Engineer: The site on this bacterial H-type lectin domain-containing protein mixes tyrosines, small hydrophobic side chains and a lysine on its strands with mostly polar loops. How does a nanobody cover the greasy parts while satisfying the polar groups beside them?

Target: MVSLGGVWGNHAGGWVELVSRIETGSKSIMFGGSNVYAYTISFGREFTSPPVVVASMGTAAGGTTQIDVKAYNITTKDFGLAFITNDGSKPNGVPAIANWIAVG

Starting nanobody: QVQLVESGGGLVQAGGSLRLSCAASGATVSRIHMTWFRQAPGKEREFVAAVLSGGSTTTYLPSVKGRFTISRDNAKNTVYLQMSSLKPEDTAVYYCGGQRGDYSGDEDDADYWGQGTQVTVSS

Analyst: Every structure and binding outcome here is a computed prediction, not a measurement. With each chain numbered sequentially, the binder's CDR2 rests L52 and T57 on target Y72, and T59 on target V36 and I84. CDR3 residues 102 to 106 run along target S34 to T40, making several hydrogen bonds through the backbone. Framework F47 meets target N35, and P62 meets target D87 and G88.

Engineer: What does the binder edit Y103W do?

Analyst: It is predicted to weaken binding sharply. Y103 lies against target V36 and A38 and pairs its backbone with A38. With tryptophan no reliable pose emerges, perhaps because the larger ring cannot fit while that pairing holds.

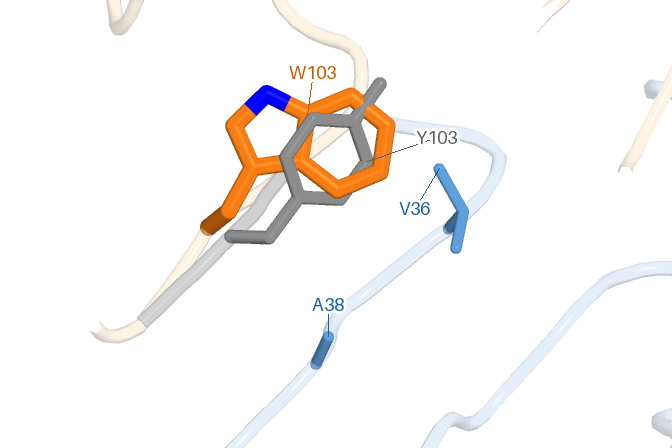
Y103W beside target V36 and A38, with the old side chain gray, the new one orange and target residues blue. Throughout, dashed lines are the polar contacts of just the one model drawn; the discussion ignores those that don't recur across predictions.

Engineer: And T57V/D102V/Y103G?

Analyst: Predicted affinity falls steeply, and the binder's placement becomes uncertain. The edits remove the Y103 ring and replace D102, which contacts target Y39 and hydrogen bonds to the T40 backbone. Valine cannot make that side-chain bond, though no single edit can be blamed.

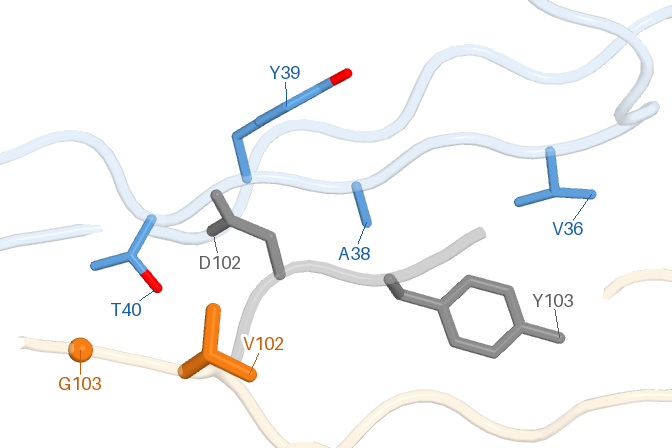
D102V and Y103G overlaid on the baseline pose, with target V36, A38, Y39 and T40.

Engineer: What about L52I, in CDR2?

Analyst: Binding is predicted to weaken greatly. Leucine sits against target Y72, whereas its isomer yields no dependable pose. Isoleucine branches closer to the backbone, so shape probably matters here as well as hydrophobicity.

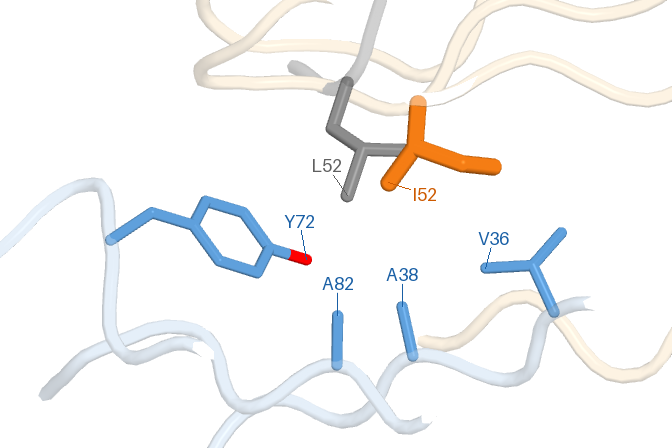
L52I with target V36, A38, Y72 and A82.

Engineer: How does D102S/Y103N/S104G fare?

Analyst: There is a large fall in predicted affinity. The original three residues cover target V36 through Y39, with binder S104 on Y37. The variant cannot be placed with confidence, plausibly because smaller side chains offer less surface and glycine loosens the loop.

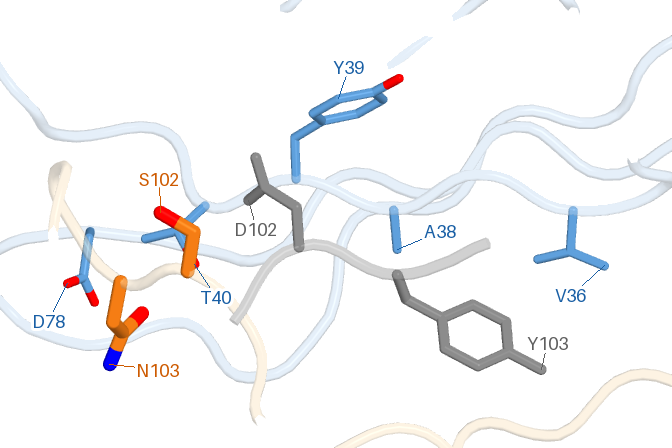
Y103N and D102S overlaid on the baseline pose, with target V36, A38, Y39 and T40.

Engineer: Next is L52F/S104K/D106H.

Analyst: That is predicted to weaken binding. F52 reaches beyond target Y72 to V36, A38 and A82, and K104 stays on target Y37. H106, however, loses the backbone hydrogen bond to target S34. The wider contact brings no net benefit, and the three effects cannot be separated.

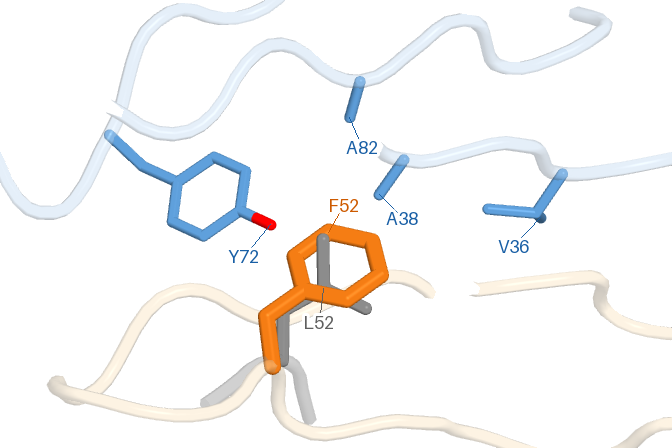
L52F among target V36, A38, Y72 and A82.

Engineer: What does D106S do alone?

Analyst: Predicted affinity is about level, so the starting design remains the baseline. Serine only grazes target S34, where aspartate makes a backbone hydrogen bond. Neither that bond nor the negative charge seems essential.

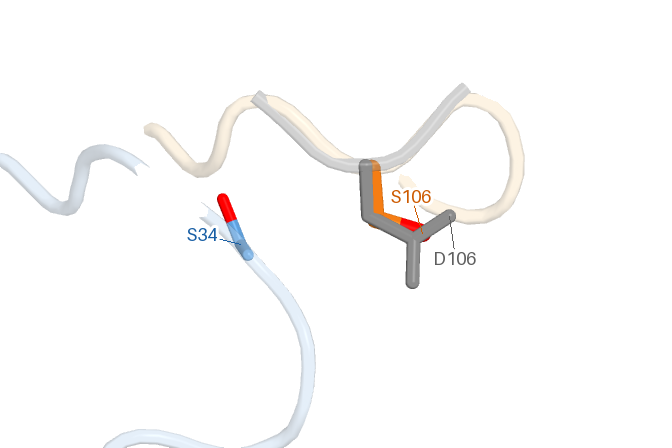
D106S next to target S34.

Engineer: And T57I?

Analyst: This edit is predicted to strengthen binding, and it joins the baseline. Threonine contacts target Y72, while isoleucine spans both Y72 and K70. Its larger hydrocarbon surface likely suits the ring and the lysine's carbon chain. Binder S53 also gains two hydrogen bonds to target N73.

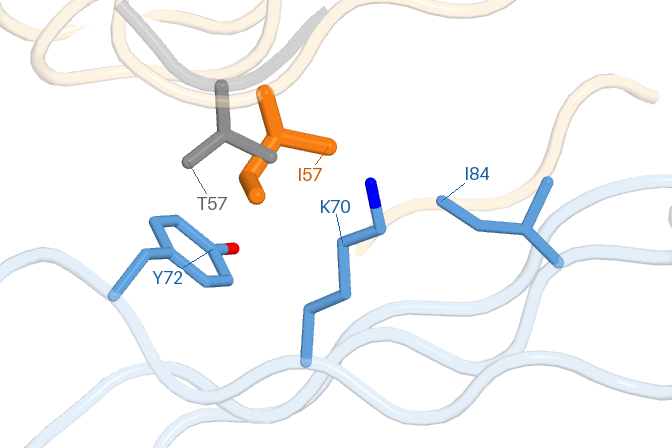
T57I with target K70, Y72 and I84.

Engineer: From that baseline, what does S104N do?

Analyst: Predicted affinity falls. Asparagine keeps the contact with target Y37 and adds a backbone hydrogen bond to target S34, but binder G105 loses its bonds to target S34 and V36. Binder P62 also leaves target D87. The loop seems to shift into a poorer backbone fit.

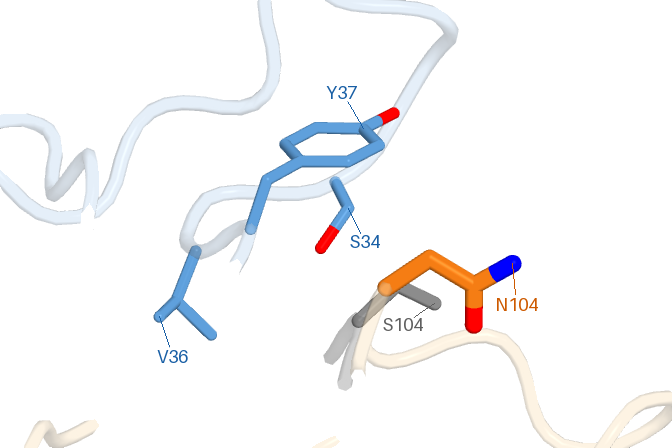
S104N beside target S34, V36 and Y37.

Engineer: How about L52W?

Analyst: It is predicted to weaken binding severely. Leucine's contact with target Y72 gives way to a complex with no trustworthy pose. Tryptophan may be too bulky, which, together with the isoleucine result, suggests a position selective for shape.

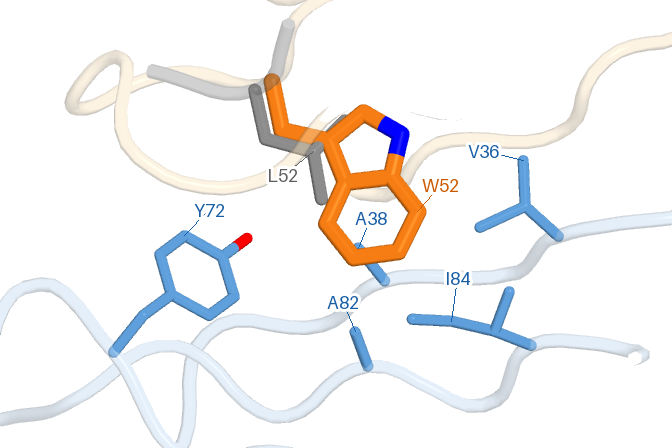
L52W with target V36, A38, Y72, A82 and I84.

Engineer: What happens with S53V/I57G/D106S?

Analyst: Predicted affinity falls in this round. G57 gives up target K70 and scarcely reaches Y72, while V53, lacking a hydroxyl, keeps only its backbone bond to target N73. Binder D102 loses its bond to target T40. New hydrogen bonds from binder S106 to target S34 and binder S56 to target N73 apparently do not compensate.

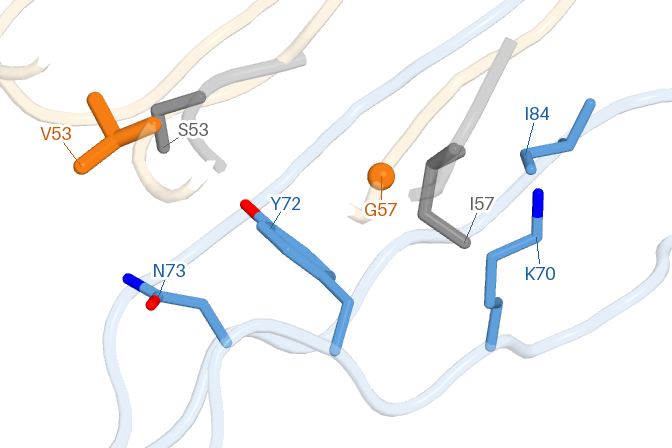
S53V and I57G near target K70, Y72, N73 and I84.

Engineer: And S56W/Y103L/G105F?

Analyst: Predicted binding weakens drastically, and no pose is credible. In the baseline, S56 only brushes target Y72, but Y103 and G105 pair their backbones with target A38 and V36. Phenylalanine may not fit where glycine approaches so closely, although either accompanying edit could also be responsible.

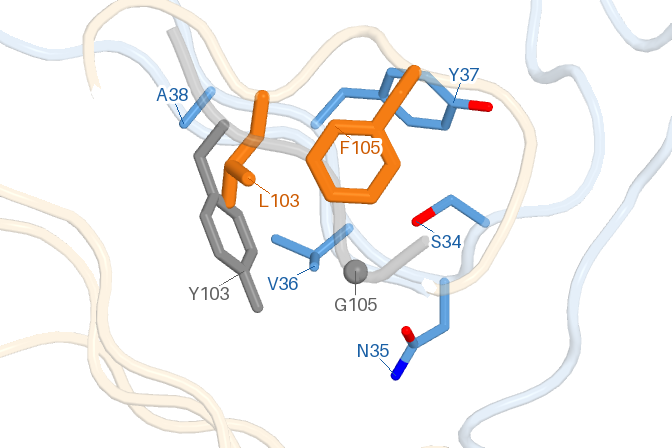
Y103L and G105F along target S34, N35, V36, Y37 and A38.

Engineer: What does T59F change?

Analyst: Predicted affinity holds about steady, and the edit is not kept. In this baseline threonine only skims target V36 and I84, whereas phenylalanine presses on both and on A82. Binder S53 and D102 each lose a hydrogen bond, to target N73 and T40 respectively, which may offset the added packing.

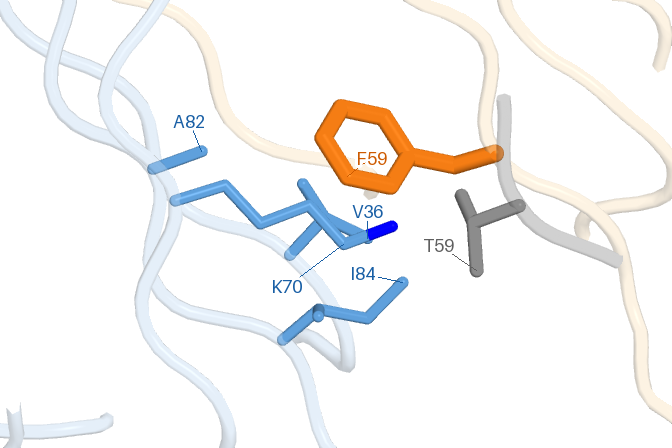
T59F with target V36, K70, A82 and I84.

Engineer: Next is S30N/S53A/A110M.

Analyst: The combination is predicted to weaken binding. Binder positions 30 and 110 have no lasting target contact before or after, while A53 loses both hydrogen bonds to target N73. CDR3 changes too: S104 gains a backbone bond to target S34, but G105 loses its bonds to target S34 and V36, much as with S104N.

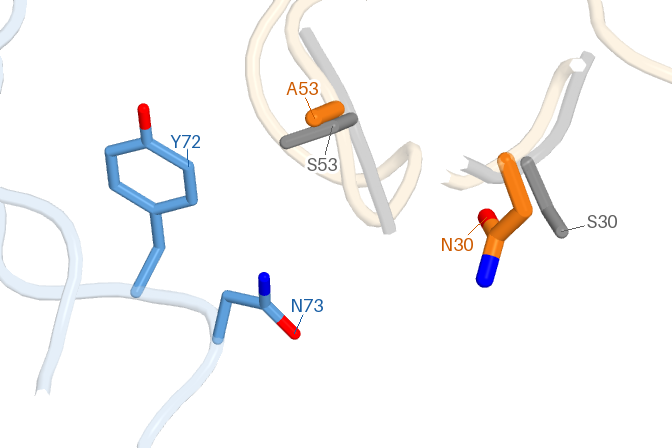
S53A and S30N, shown with target Y72 and N73.

Engineer: How does S53N/S104Y/D106S fare?

Analyst: Predicted affinity falls sharply. N53 bonds to target Y72 in place of N73, Y104 covers target Y37 and Y39 and bonds to S34, and S106 loses touch. Binder T59 gains a bond to target N35, but binder F47, P62 and G105 lose their contacts with target N35, D87 and S34 respectively. The edits may displace the binder across the site.

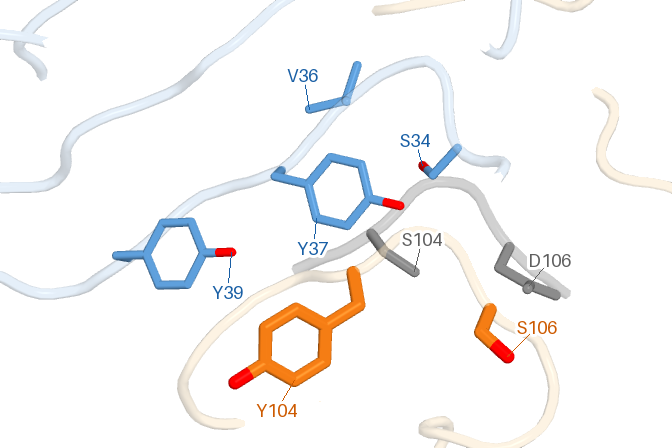
S104Y and D106S beside target S34, V36, Y37 and Y39.

Engineer: What about S56A?

Analyst: Predicted binding is essentially unchanged, and the baseline stays. Serine's glancing contact with target Y72 disappears, as does the contact of binder P62 with target D87, so both appear dispensable.

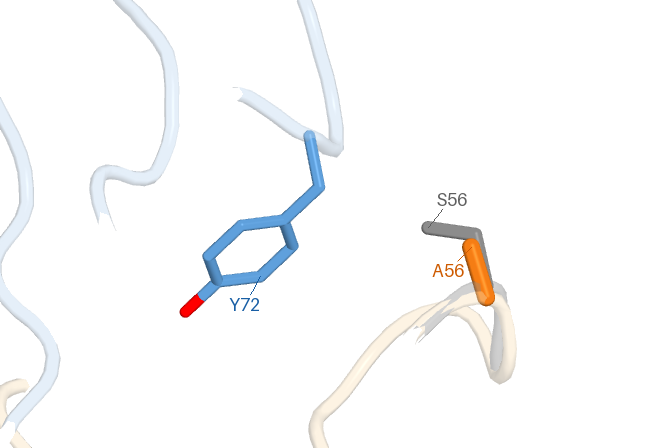
S56A near target Y72.

Engineer: And G55S/Q99K/A110M?

Analyst: Predicted affinity rises, and all three edits enter the baseline. S55 settles against target Y72, where glycine has no stable contact, and binder F47 gains target V36. Binder S53 loses both bonds to target N73, and binder P62 leaves target D87. Positions 99 and 110 make no sustained contact before or after, so contacts explain no role for them, and S55 cannot take sole credit.

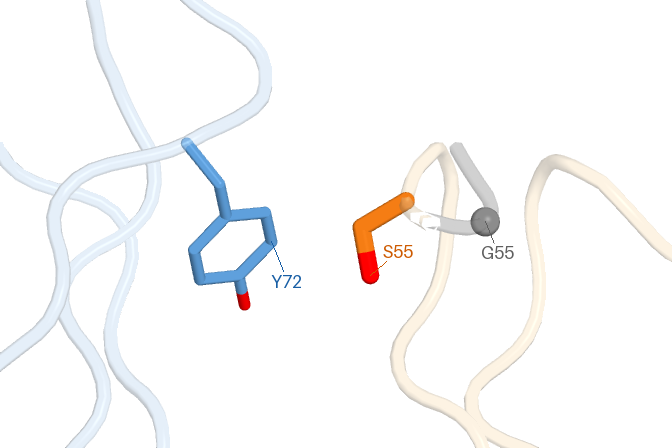
G55S beside target Y72.

Engineer: What does I57D do?

Analyst: It is predicted to weaken binding greatly. Aspartate forms a salt bridge with target K70 but gives up isoleucine's packing against K70 and Y72. The ion pair probably cannot repay the lost hydrophobic contact and the cost of stripping water from a carboxylate.

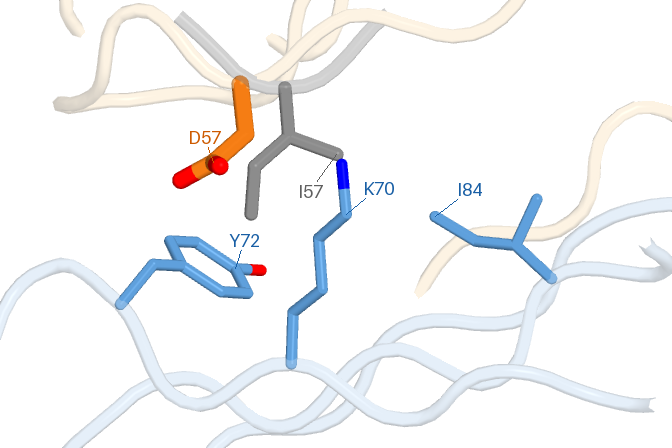
I57D with target K70, Y72 and I84.

Engineer: Which design comes out best overall?

Analyst: It carries G55S/T57I/Q99K/A110M. Its predicted affinity is far above that of the start, and its interface is modelled with confidence.

Final nanobody: QVQLVESGGGLVQAGGSLRLSCAASGATVSRIHMTWFRQAPGKEREFVAAVLSGSSITTYLPSVKGRFTISRDNAKNTVYLQMSSLKPEDTAVYYCGGKRGDYSGDEDDMDYWGQGTQVTVSS

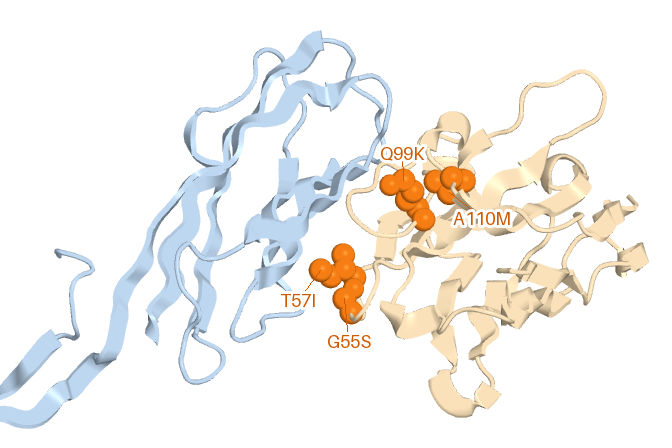
The whole final complex, with the target pale blue, the binder pale orange and side chains that differ from the start as orange spheres.

Engineer: So what does this target want from a binder?

Analyst: The predictions favor two main areas of contact, supported by framework F47 on target N35 and V36. In the first, CDR2 gathers around target Y72. It wants leucine at binder position 52, where isoleucine and tryptophan both fare badly, and a hydrophobic side chain such as isoleucine at 57, spanning target K70 and Y72. Serine at 55 fits, though it is never tested alone. Position 59 accepts threonine or phenylalanine over target V36 and I84.

In the second, CDR3 lies along target S34 to T40. The predictions favor keeping binder Y103 over target V36 and A38, and a small serine at 104. D102 and G105 supply hydrogen bonds that seem worth preserving, though those residues change only alongside others. Binder positions 56 and 106 tolerate alanine and serine respectively.

The predictions argue against tryptophan at 103, against edits that disturb the backbone bonds of binder G105, and against trading the hydrophobic packing at 57 for a salt bridge.